Client: This site on phosphoglycolate phosphatase from Solidesulfovibrio mixes greasy side chains, exposed loop backbone and charges of both signs. How does a small helical binder satisfy all of them?

The target sequence is MLYFDFDGVVADSVPALHSIYSDFLIFYDITPQPGEFERLNGPSLQEIVACLKHVHGLPGDVEDLLARYEALRRDAYAKRIKPFADVARVLDSLAGAGQTLHLVTASEPGPVRDFLATWRLTEYFREVVCGNAVARAKPAPDLYLLAMERSEDVFAAGLAIEDSVNGVRSAVSAGLRVFGVHAQATVRAALTEAGAWRTAACLGDALPTLGAW

The starting 74-residue minibinder is EDEEADEEIEFYRQIRKRLVALMELEMRKVEEAGKGAGSEGRRREIERMRRKFERYRQIFREFIARREARRRRR

Predicted complex (target, then binder):
């Protein structure tokens, strides 16, 4: 059983999401702090916006701030964000090999569903588990545990594919092996430190291991 | 032989982690049900939890039986 993260694994979204975070703060005349975006990886969008409002003293209601942030993210997923170049080929090869694939994301179900439909990726995934389905985001194991329960695979051998330290910790805490993917070697080293079993620069390089799983 | 034993040990470590994490998750659901719907909500969630763990017990027995059958064939 293979459990794919969405952002940074299927969707080449992290640069666009970082830009949205930065532009949101700059609109309020706030200089983005180094490392802040990375620390916000895992919480719900509501929690992210509430955190930014508190830390930076942003004006207005949290509901209005959230609506603006949601609109920016939704627009990016619809218009600018694409799958990684090798995603369709990798998923097609794994499905052709008889692998069962699931998607496990902290992201909201609407944008994820629409993205998968736009890029004709919906049918690859048996289960799609989104952040709204659980009380605790990554690094808690909740998302991965729910995915294993819905697929009835609690005792099956399972491998998660992740790009972030919080995602690796989440999958490891759920009792999964983790394959880390990230273009940057320093990030891959951090994924190994967090408990990743193996790492590669991209899904294409991971495919021989994923296909043999 | 030593590689196979190491993989078997790692597999059972992962199963232990999953079961502990699942138990913790279910206990949190029982606690949350008590806050929202009181004793009736808690009772319903406890019954759901019992049915879930009975299913896990059955699935785990079948899984172990399959692994033992495979070992005897090797």
């Amino acid at each position: 059983m293979l459990y794919f993260d969405f952002d940074g694994v299927v969707a080449d979204s992290v640069p666009a999401l970082h830009s949205i975070y930065s532009d949101f703060l700059i609109f309020y005349d706030i200089t983005p702090q180094p490392g802040e975006f990375e620390r916000l990886n895992g919480p719900s969008l509501q929690e992210i916006v509430a955190c930014l409002k508190h830390v930076h003293g942003l004006p207005g209601d949290v509901e209005d701030l959230l609506a603006r942030y949601e609109a920016l993210r939704r627009d990016a997923y619809a218009k600018r964000i694409k799958p990684f170049a090798d995603v369709a080929r990798v998923l097609d090869s794994l499905a052709g090999a008889g692998q069962t694939l699931h998607l496990v994301t902290a992201s909201e179900p609407g944008p994820v569903r629409d993205f998968l439909a736009t890029w004709r990726l919906t049918e690859y995934f048996r289960e799609v588990v989104c952040g709204n389905a659980v009380a605790r985001a990554k690094p808690a194991p909740d998302l991965y545990l729910l995915a294993m329960e819905r697929s009835e695979d609690v005792f099956a051998a399972g491998l998660a594919i992740e790009d972030s330290v919080n995602g690796v910790r989440s999958a490891v805490s759920a009792g999964l092996r983790v394959f880390g993917v990230h273009a940057q070697a320093t990030v891959r080293a951090a994924l190994t430190e967090a408990g990743a079993w193996r790492t590669a620069a991209c899904l294409g390089d991971a495919l021989p291991t994923l296909g043999a799983w | 032989e030593d590689e196979e034993a190491d993989e078997e040990i790692e597999f059972y470590r992962q199963i232990r982690k999953r079961l502990v994490a699942l138990m913790e998750l279910e206990m949190r659901k029982v606690e949350e049900a008590g806050k929202g719907a009181g004793s009736e909500g808690r009772r319903r969630e406890i019954e759901r939890m019992r049915r879930k763990f009975e299913r896990y017990r059955q699935i785990f027995r079948e899984f172990i039986a399959r692994r033992e059958a495979r070992r005897r064939r090797r």

Consultant: All structures and binding outcomes here are computed predictions, not measurements. Both binder helices gather around the target's Phe155, and the first also lies across its Leu145 and Gly175. The binder's Arg18 hydrogen-bonds to target backbone, while salt bridges reach the target's Glu149, Glu152 and Arg177. Each mutant is built on the current lead and compared with it, beginning with this design.

Client: Would you expect leucine in place of Arg55 to loosen the binder's hold?

Consultant: Yes, the predicted hold loosens. Arg55, on the second helix, pairs with the target's Glu152, whereas uncharged leucine finds no lasting partner. The binder's Tyr56 and Phe63 also slip off the target's Phe155, so the cost may extend beyond the salt bridge.

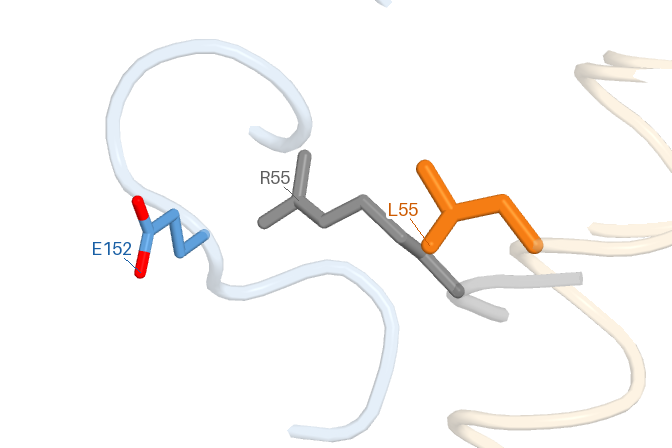
Leucine in place of Arg55 near the target's Glu152, with the old side chain gray, the new one orange and target residues blue. Dashes in these pictures mark polar contacts in a single prediction; some don't hold up in repeat predictions, and the text doesn't count them.

Client: Consider glutamine in place of Arg28 with aspartate in place of Ile59. Do they raise, lower or preserve binding?

Consultant: They lower it, by prediction. Glutamine removes a like-charge pairing with the target's Arg136, but also most of the contact there. Asp59 still meets the target's Phe155, setting a carboxylate against a nonpolar ring, and the binder's Arg55 loses its bridge. Either change could be responsible.

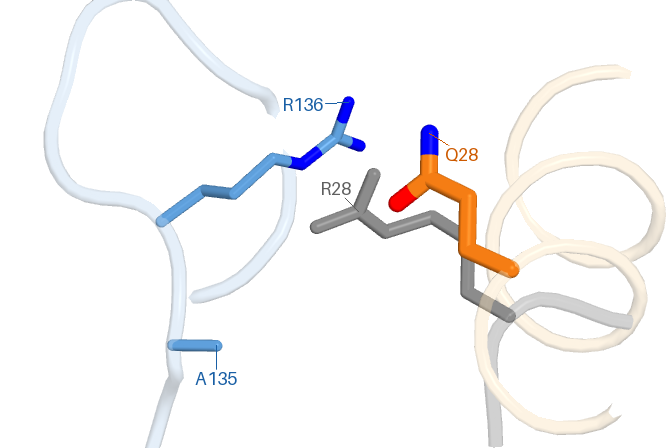
Glutamine in place of Arg28, beside the target's Ala135 and Arg136.

Client: Do glutamate in place of Arg28 and tyrosine in place of Phe63 damage the interface?

Consultant: Yes, predicted binding suffers. Glu28 turns the repulsion from the target's Arg136 into a salt bridge, and Tyr63 keeps the target's Phe155 while reaching Ala156. Both look helpful, so the contacts leave this result unexplained.

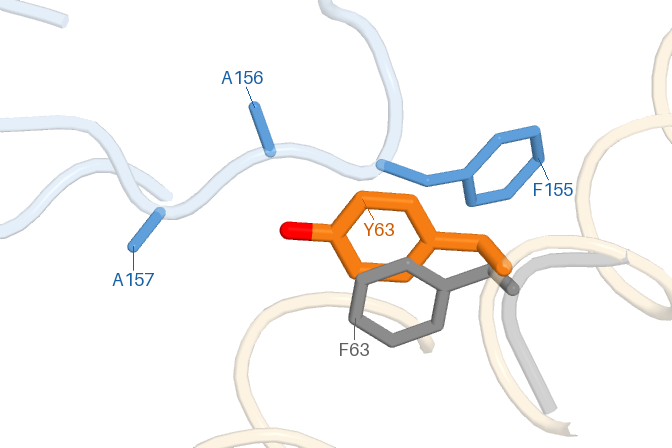
Tyrosine in place of Phe63, with the target's Phe155, Ala156 and Ala157.

Client: Do aspartate in place of Ile15 and proline in place of Leu22 make a weaker binder?

Consultant: Yes, far weaker in the prediction, with no reliable placement on the target. Ile15 normally rests on the target's Phe155, and Leu22 on its Leu145, Glu149 and Val154. Aspartate brings charge to a greasy contact, and proline disrupts helical hydrogen bonding; either might suffice.

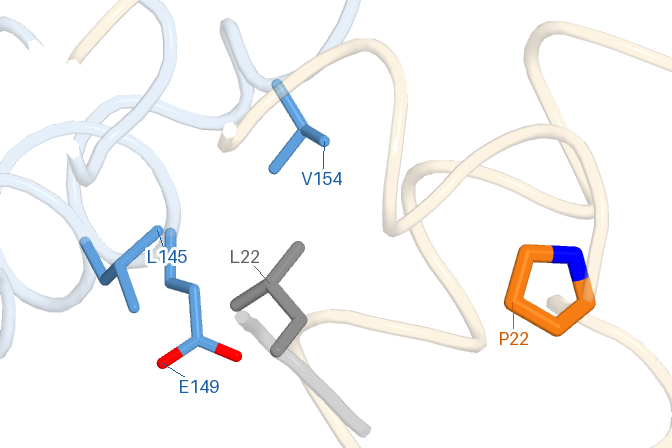
Proline in place of Leu22, overlaid on the earlier design's pose by the target's Leu145, Glu149 and Val154.

Client: With lysine in place of Leu25, does the binder attach better?

Consultant: No, it is predicted to attach far less well, and its position becomes uncertain. Leu25, on the first helix, only grazes the target's Asp142 and Leu145. Lysine might seem a partner for that aspartate, but the spot apparently suits leucine's compact, nonpolar shape.

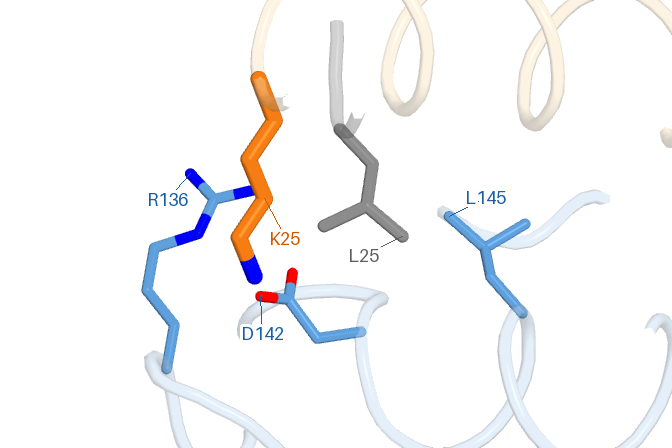
Lysine in place of Leu25, overlaid on the earlier design's pose near the target's Arg136, Asp142 and Leu145.

Client: Would you expect aspartate in place of Glu7 to loosen the hold?

Consultant: No, the modelled hold is about the same. The shorter acid still bridges to the target's Arg177, suggesting some freedom in length. Elsewhere the binder's Phe11 gains the target's Ala157, while its Arg55 and Phe63 lose their contacts. The starting design remains the current lead.

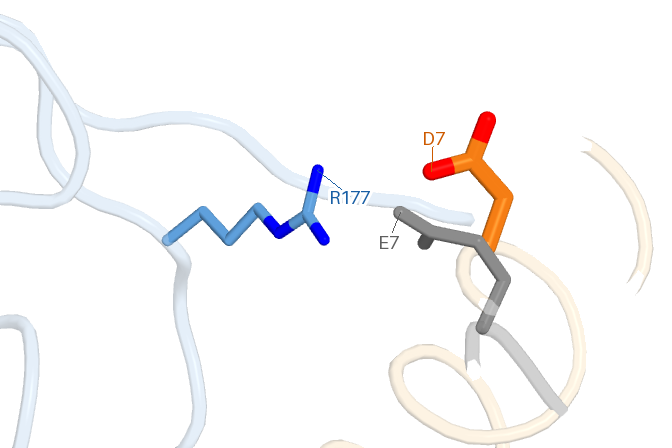
Aspartate in place of Glu7, beside the target's Arg177.

Client: Consider asparagine in place of Gln14 with glutamate in place of Lys52. What happens to binding?

Consultant: Predicted binding falls sharply, and no dependable arrangement emerges. Gln14 lies against the target's Gly175, which the shorter asparagine may struggle to reach. Lys52 pairs with the target's Glu149, so glutamate would replace attraction with repulsion. Their effects cannot be separated here.

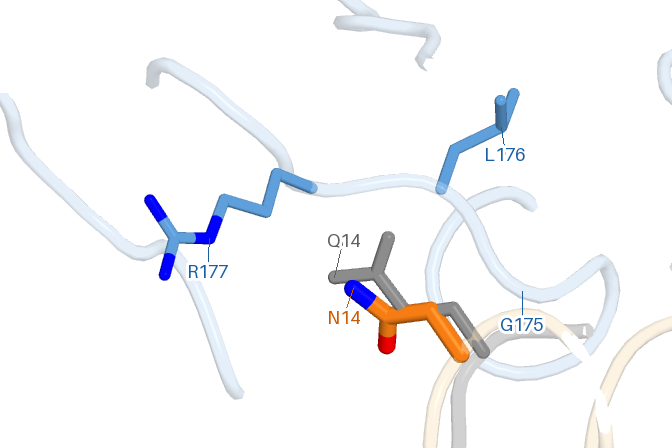
Asparagine in place of Gln14, with the target's Gly175, Leu176 and Arg177.

Client: Would methionine in place of Lys17 and phenylalanine in place of Ala21 harm the interface?

Consultant: Yes, severely in the model, which cannot seat this mutant with confidence. Lys17 touches the target's Gly175, and Ala21 its Leu145. Methionine gives up an amine that could bond to backbone, while a ring may not fit where a methyl group sits.

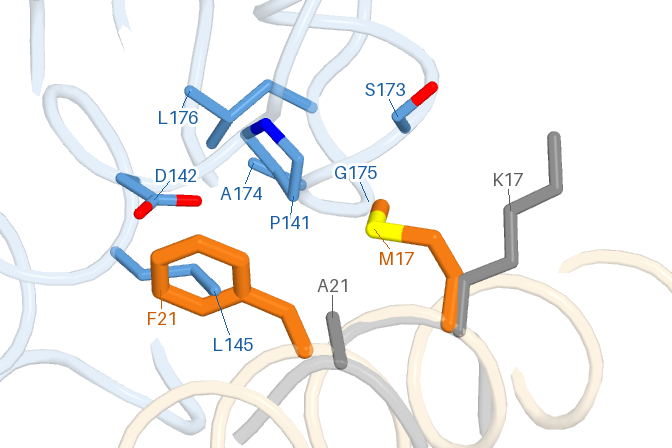
Methionine in place of Lys17 and phenylalanine in place of Ala21, overlaid on the earlier design's pose near the target's Leu145 and Gly175.

Client: I wonder whether leucine in place of Phe63 makes a weaker binder.

Consultant: Not weaker; stronger, in fact, by prediction, and this mutant becomes the current lead. Phe63 rests against the target's Phe155, which leucine only brushes, and the binder's Arg55 loses its bridge to the target's Glu152. Fewer contacts do not explain a gain, though a smaller side chain may let the helices settle better.

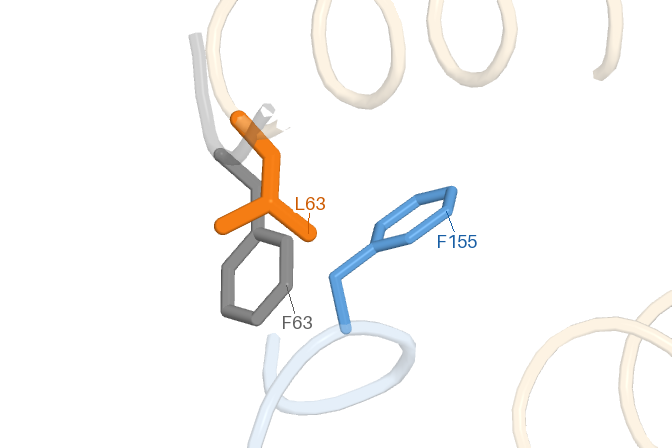
Leucine in place of Phe63, beside the target's Phe155.

Client: After glutamate in place of Tyr56 and methionine in place of Ile59, is attachment better?

Consultant: No, it is expected to be much poorer, with no trustworthy pose. Tyr56 hydrogen-bonds to the target's Glu149 and covers Val154 and Phe155, which the binder's Ile59 also touches. Methionine stays nonpolar, so suspicion falls on glutamate, which removes the ring and faces another acid.

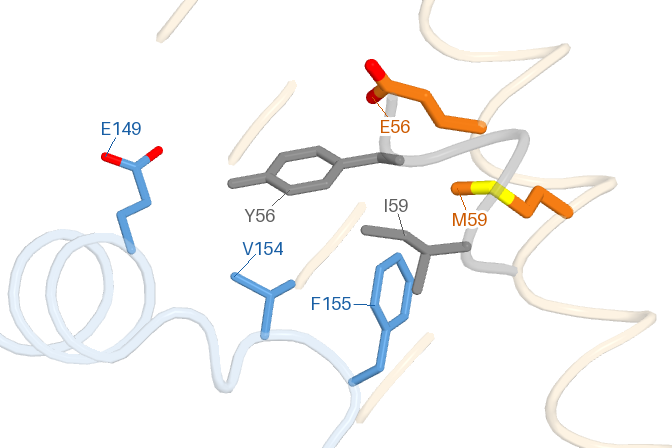
Glutamate in place of Tyr56 and methionine in place of Ile59, with the target's Glu149, Val154 and Phe155.

Client: Would you expect methionine in place of Ile59 with tyrosine in place of Phe60 to loosen the hold?

Consultant: No, the predicted hold tightens, and both changes join Leu63 in the current lead. Like their predecessors, both residues contact the target's Phe155, and the binder's Leu63 now settles against it too. The pocket around that ring may fit better, though neither change earns the credit alone. Methionine's acceptability here further implicates Glu56 in the previous mutant.

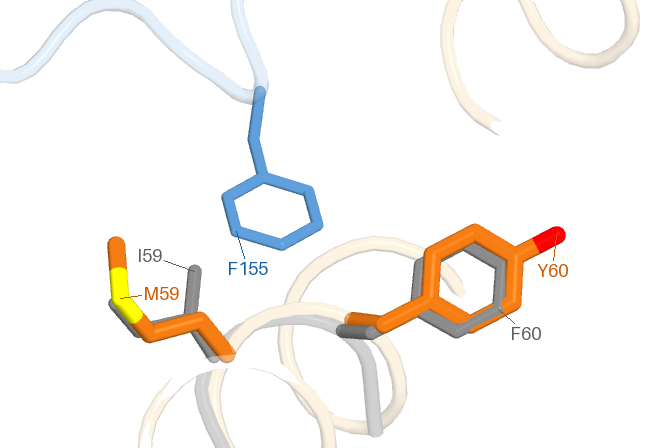
Methionine in place of Ile59 and tyrosine in place of Phe60, around the target's Phe155.

Client: Consider valine in place of Ile64. Does it raise, lower or preserve binding?

Consultant: It lowers predicted binding greatly. Neither residue at this second-helix position keeps steady contact with the target, so the interface offers no explanation. The lost methyl group may matter to the binder's own packing.

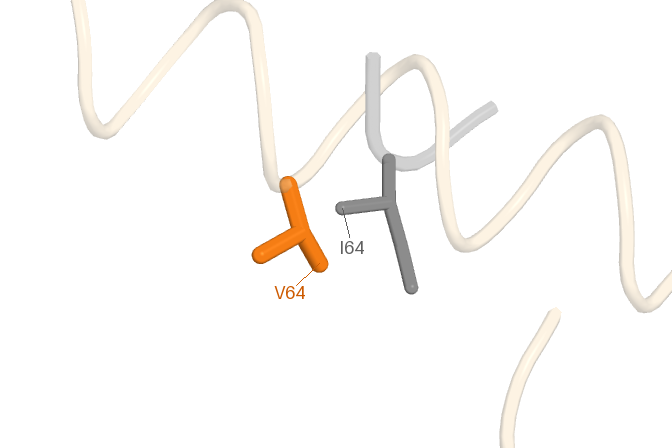
Valine in place of Ile64, with the old binder overlaid on the new pose and no target residue near enough to draw.

Client: Do arginine in place of Lys17 and tyrosine in place of Leu22 damage the interface?

Consultant: Yes, modelled binding suffers badly. In the current lead, Lys17 hydrogen-bonds to the backbone of the target's Val172 and touches Ser173 and Gly175; arginine keeps only Gly175. Tyr22 adds bonds to the target's backbone at Leu145 and Glu149, but the binder's Phe11 leaves the target's Ala157. The larger side chains may displace the first helix.

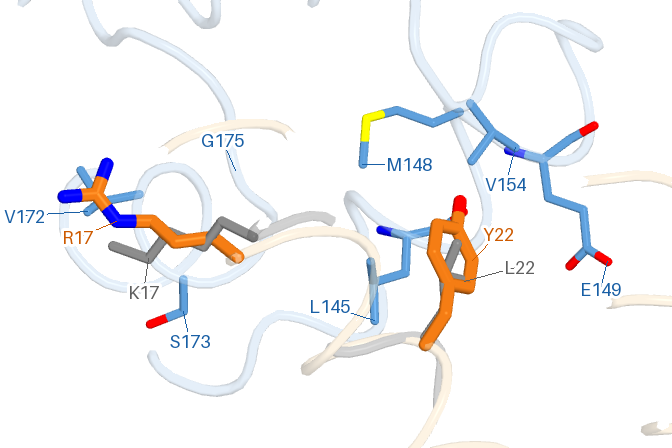
Arginine in place of Lys17 and tyrosine in place of Leu22, with the target's Leu145, Glu149, Val154, Val172 and Gly175.

Client: Does phenylalanine in place of Leu25 make a weaker binder?

Consultant: Yes, a far weaker one is predicted. Leu25 now rests on the target's Leu145. The ring additionally reaches Asp142, Leu146 and Glu149, and the binder's Lys29 gains a bridge to that glutamate. Farther along, however, the binder's Phe11 and Gln14 lose their contacts and Lys17 its backbone bond, as though the extra bulk tilts the helix.

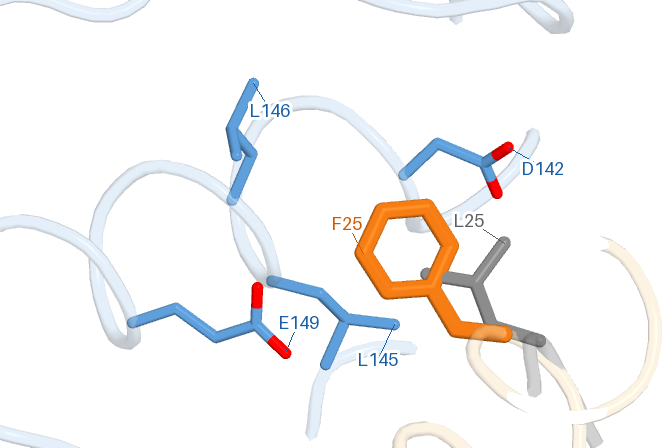
Phenylalanine in place of Leu25, among the target's Asp142, Leu145, Leu146 and Glu149.

Client: With tyrosine in place of Leu22 and phenylalanine in place of Leu25, does it attach better?

Consultant: No, computed attachment is far poorer, without a convincing pose. Both leucines sit on the target's Leu145, about a helical turn apart, and two rings probably overcrowd that patch.

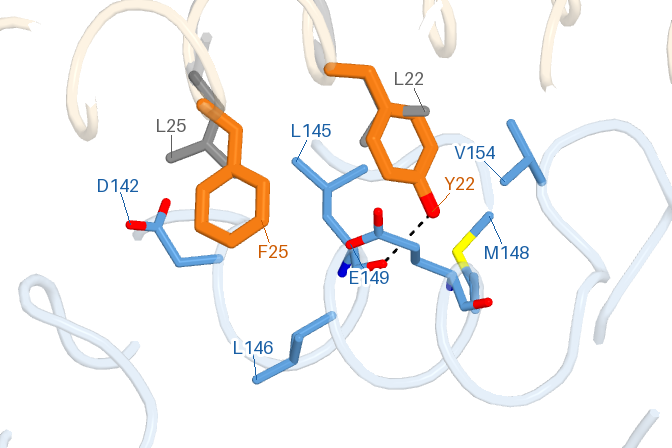
Tyrosine in place of Leu22 and phenylalanine in place of Leu25, near the target's Leu145, Glu149 and Val154.

Client: Would you expect valine in place of Ile15 to loosen the hold?

Consultant: Yes, the predicted hold loosens greatly. Valine still touches the target's Phe155, but the binder's Phe11 loses the target's Ala157 and its Lys17 loses the bond to Val172. Isoleucine's extra carbon may help position the first helix.

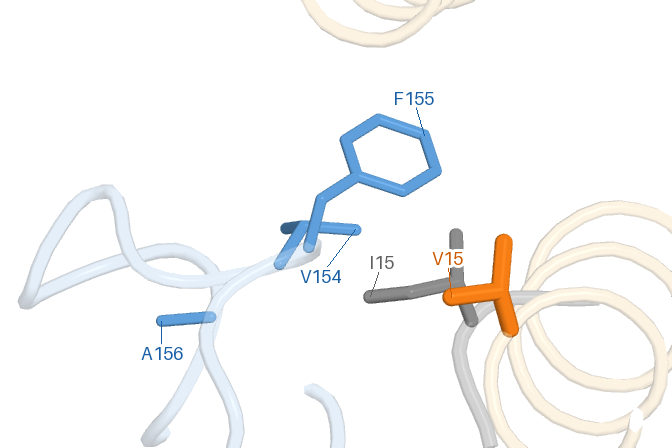
Valine in place of Ile15, with the target's Val154, Phe155 and Ala156.

Client: Consider leucine in place of Gln14 with asparagine in place of Arg28. Where does binding go?

Consultant: Down, according to the prediction. Leu14 keeps the target's Gly175 and adds Arg177. Asn28 has no steady partner, whereas Arg28 in the current lead touches the target's Arg136 and bridges to Asp142. The binder's Lys17 also loses its backbone bond, and Leu22 leaves the target's Val154. Arg28 may be useful despite its positive neighbor, but it is never changed alone.

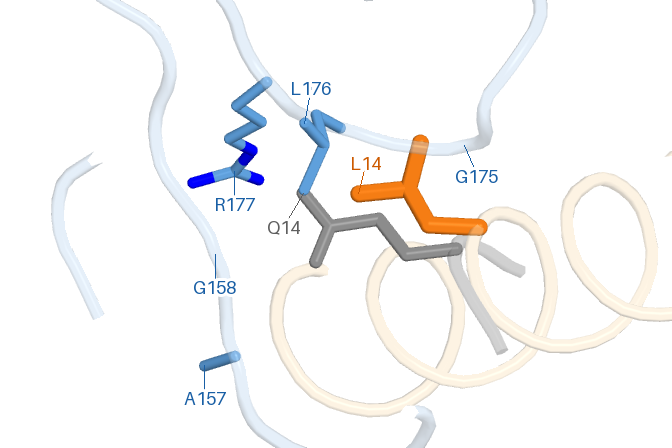
Leucine in place of Gln14, near the target's Ala157, Gly175 and Arg177.

Client: Which design comes out best overall?

Consultant: The one carrying methionine in place of Ile59, tyrosine in place of Phe60 and leucine in place of Phe63. Its predicted binding is far better than the starting design's, and its interface is modelled with confidence.

Its sequence is EDEEADEEIEFYRQIRKRLVALMELEMRKVEEAGKGAGSEGRRREIERMRRKFERYRQMYRELIARREARRRRR

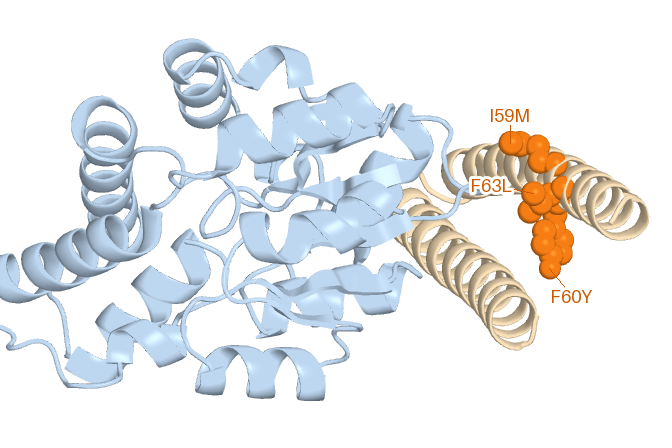
The final complex, with the target pale blue, the binder pale orange and the changed side chains at 59, 60 and 63 as orange spheres.

Client: So what does this target want from a binder?

Consultant: The predictions favor a fitted, largely nonpolar pocket for the target's Phe155, formed by the binder's Ile15, Leu19, Tyr56, Met59, Tyr60 and Leu63. Over the target's Leu145 they favor modest side chains: the binder's Ala21, Leu22 and Leu25.

The favored design also bonds its Lys17 and Arg18 to target backbone. It matches the target's Arg177 with an acid at 7, Asp142 with Arg28, and Glu149 with Lys52 and Tyr56's hydroxyl, though most of these roles are not isolated.

The predictions discourage charge or extra bulk at binder position 25, trimming Ile15 or Ile64, and leucine at 55. Less certainly, because the changes come in pairs, they disfavor acids facing the target's Phe155 or Glu149, and rings or proline over its Leu145. An added contact seems to help only when the rest of the binder stays seated.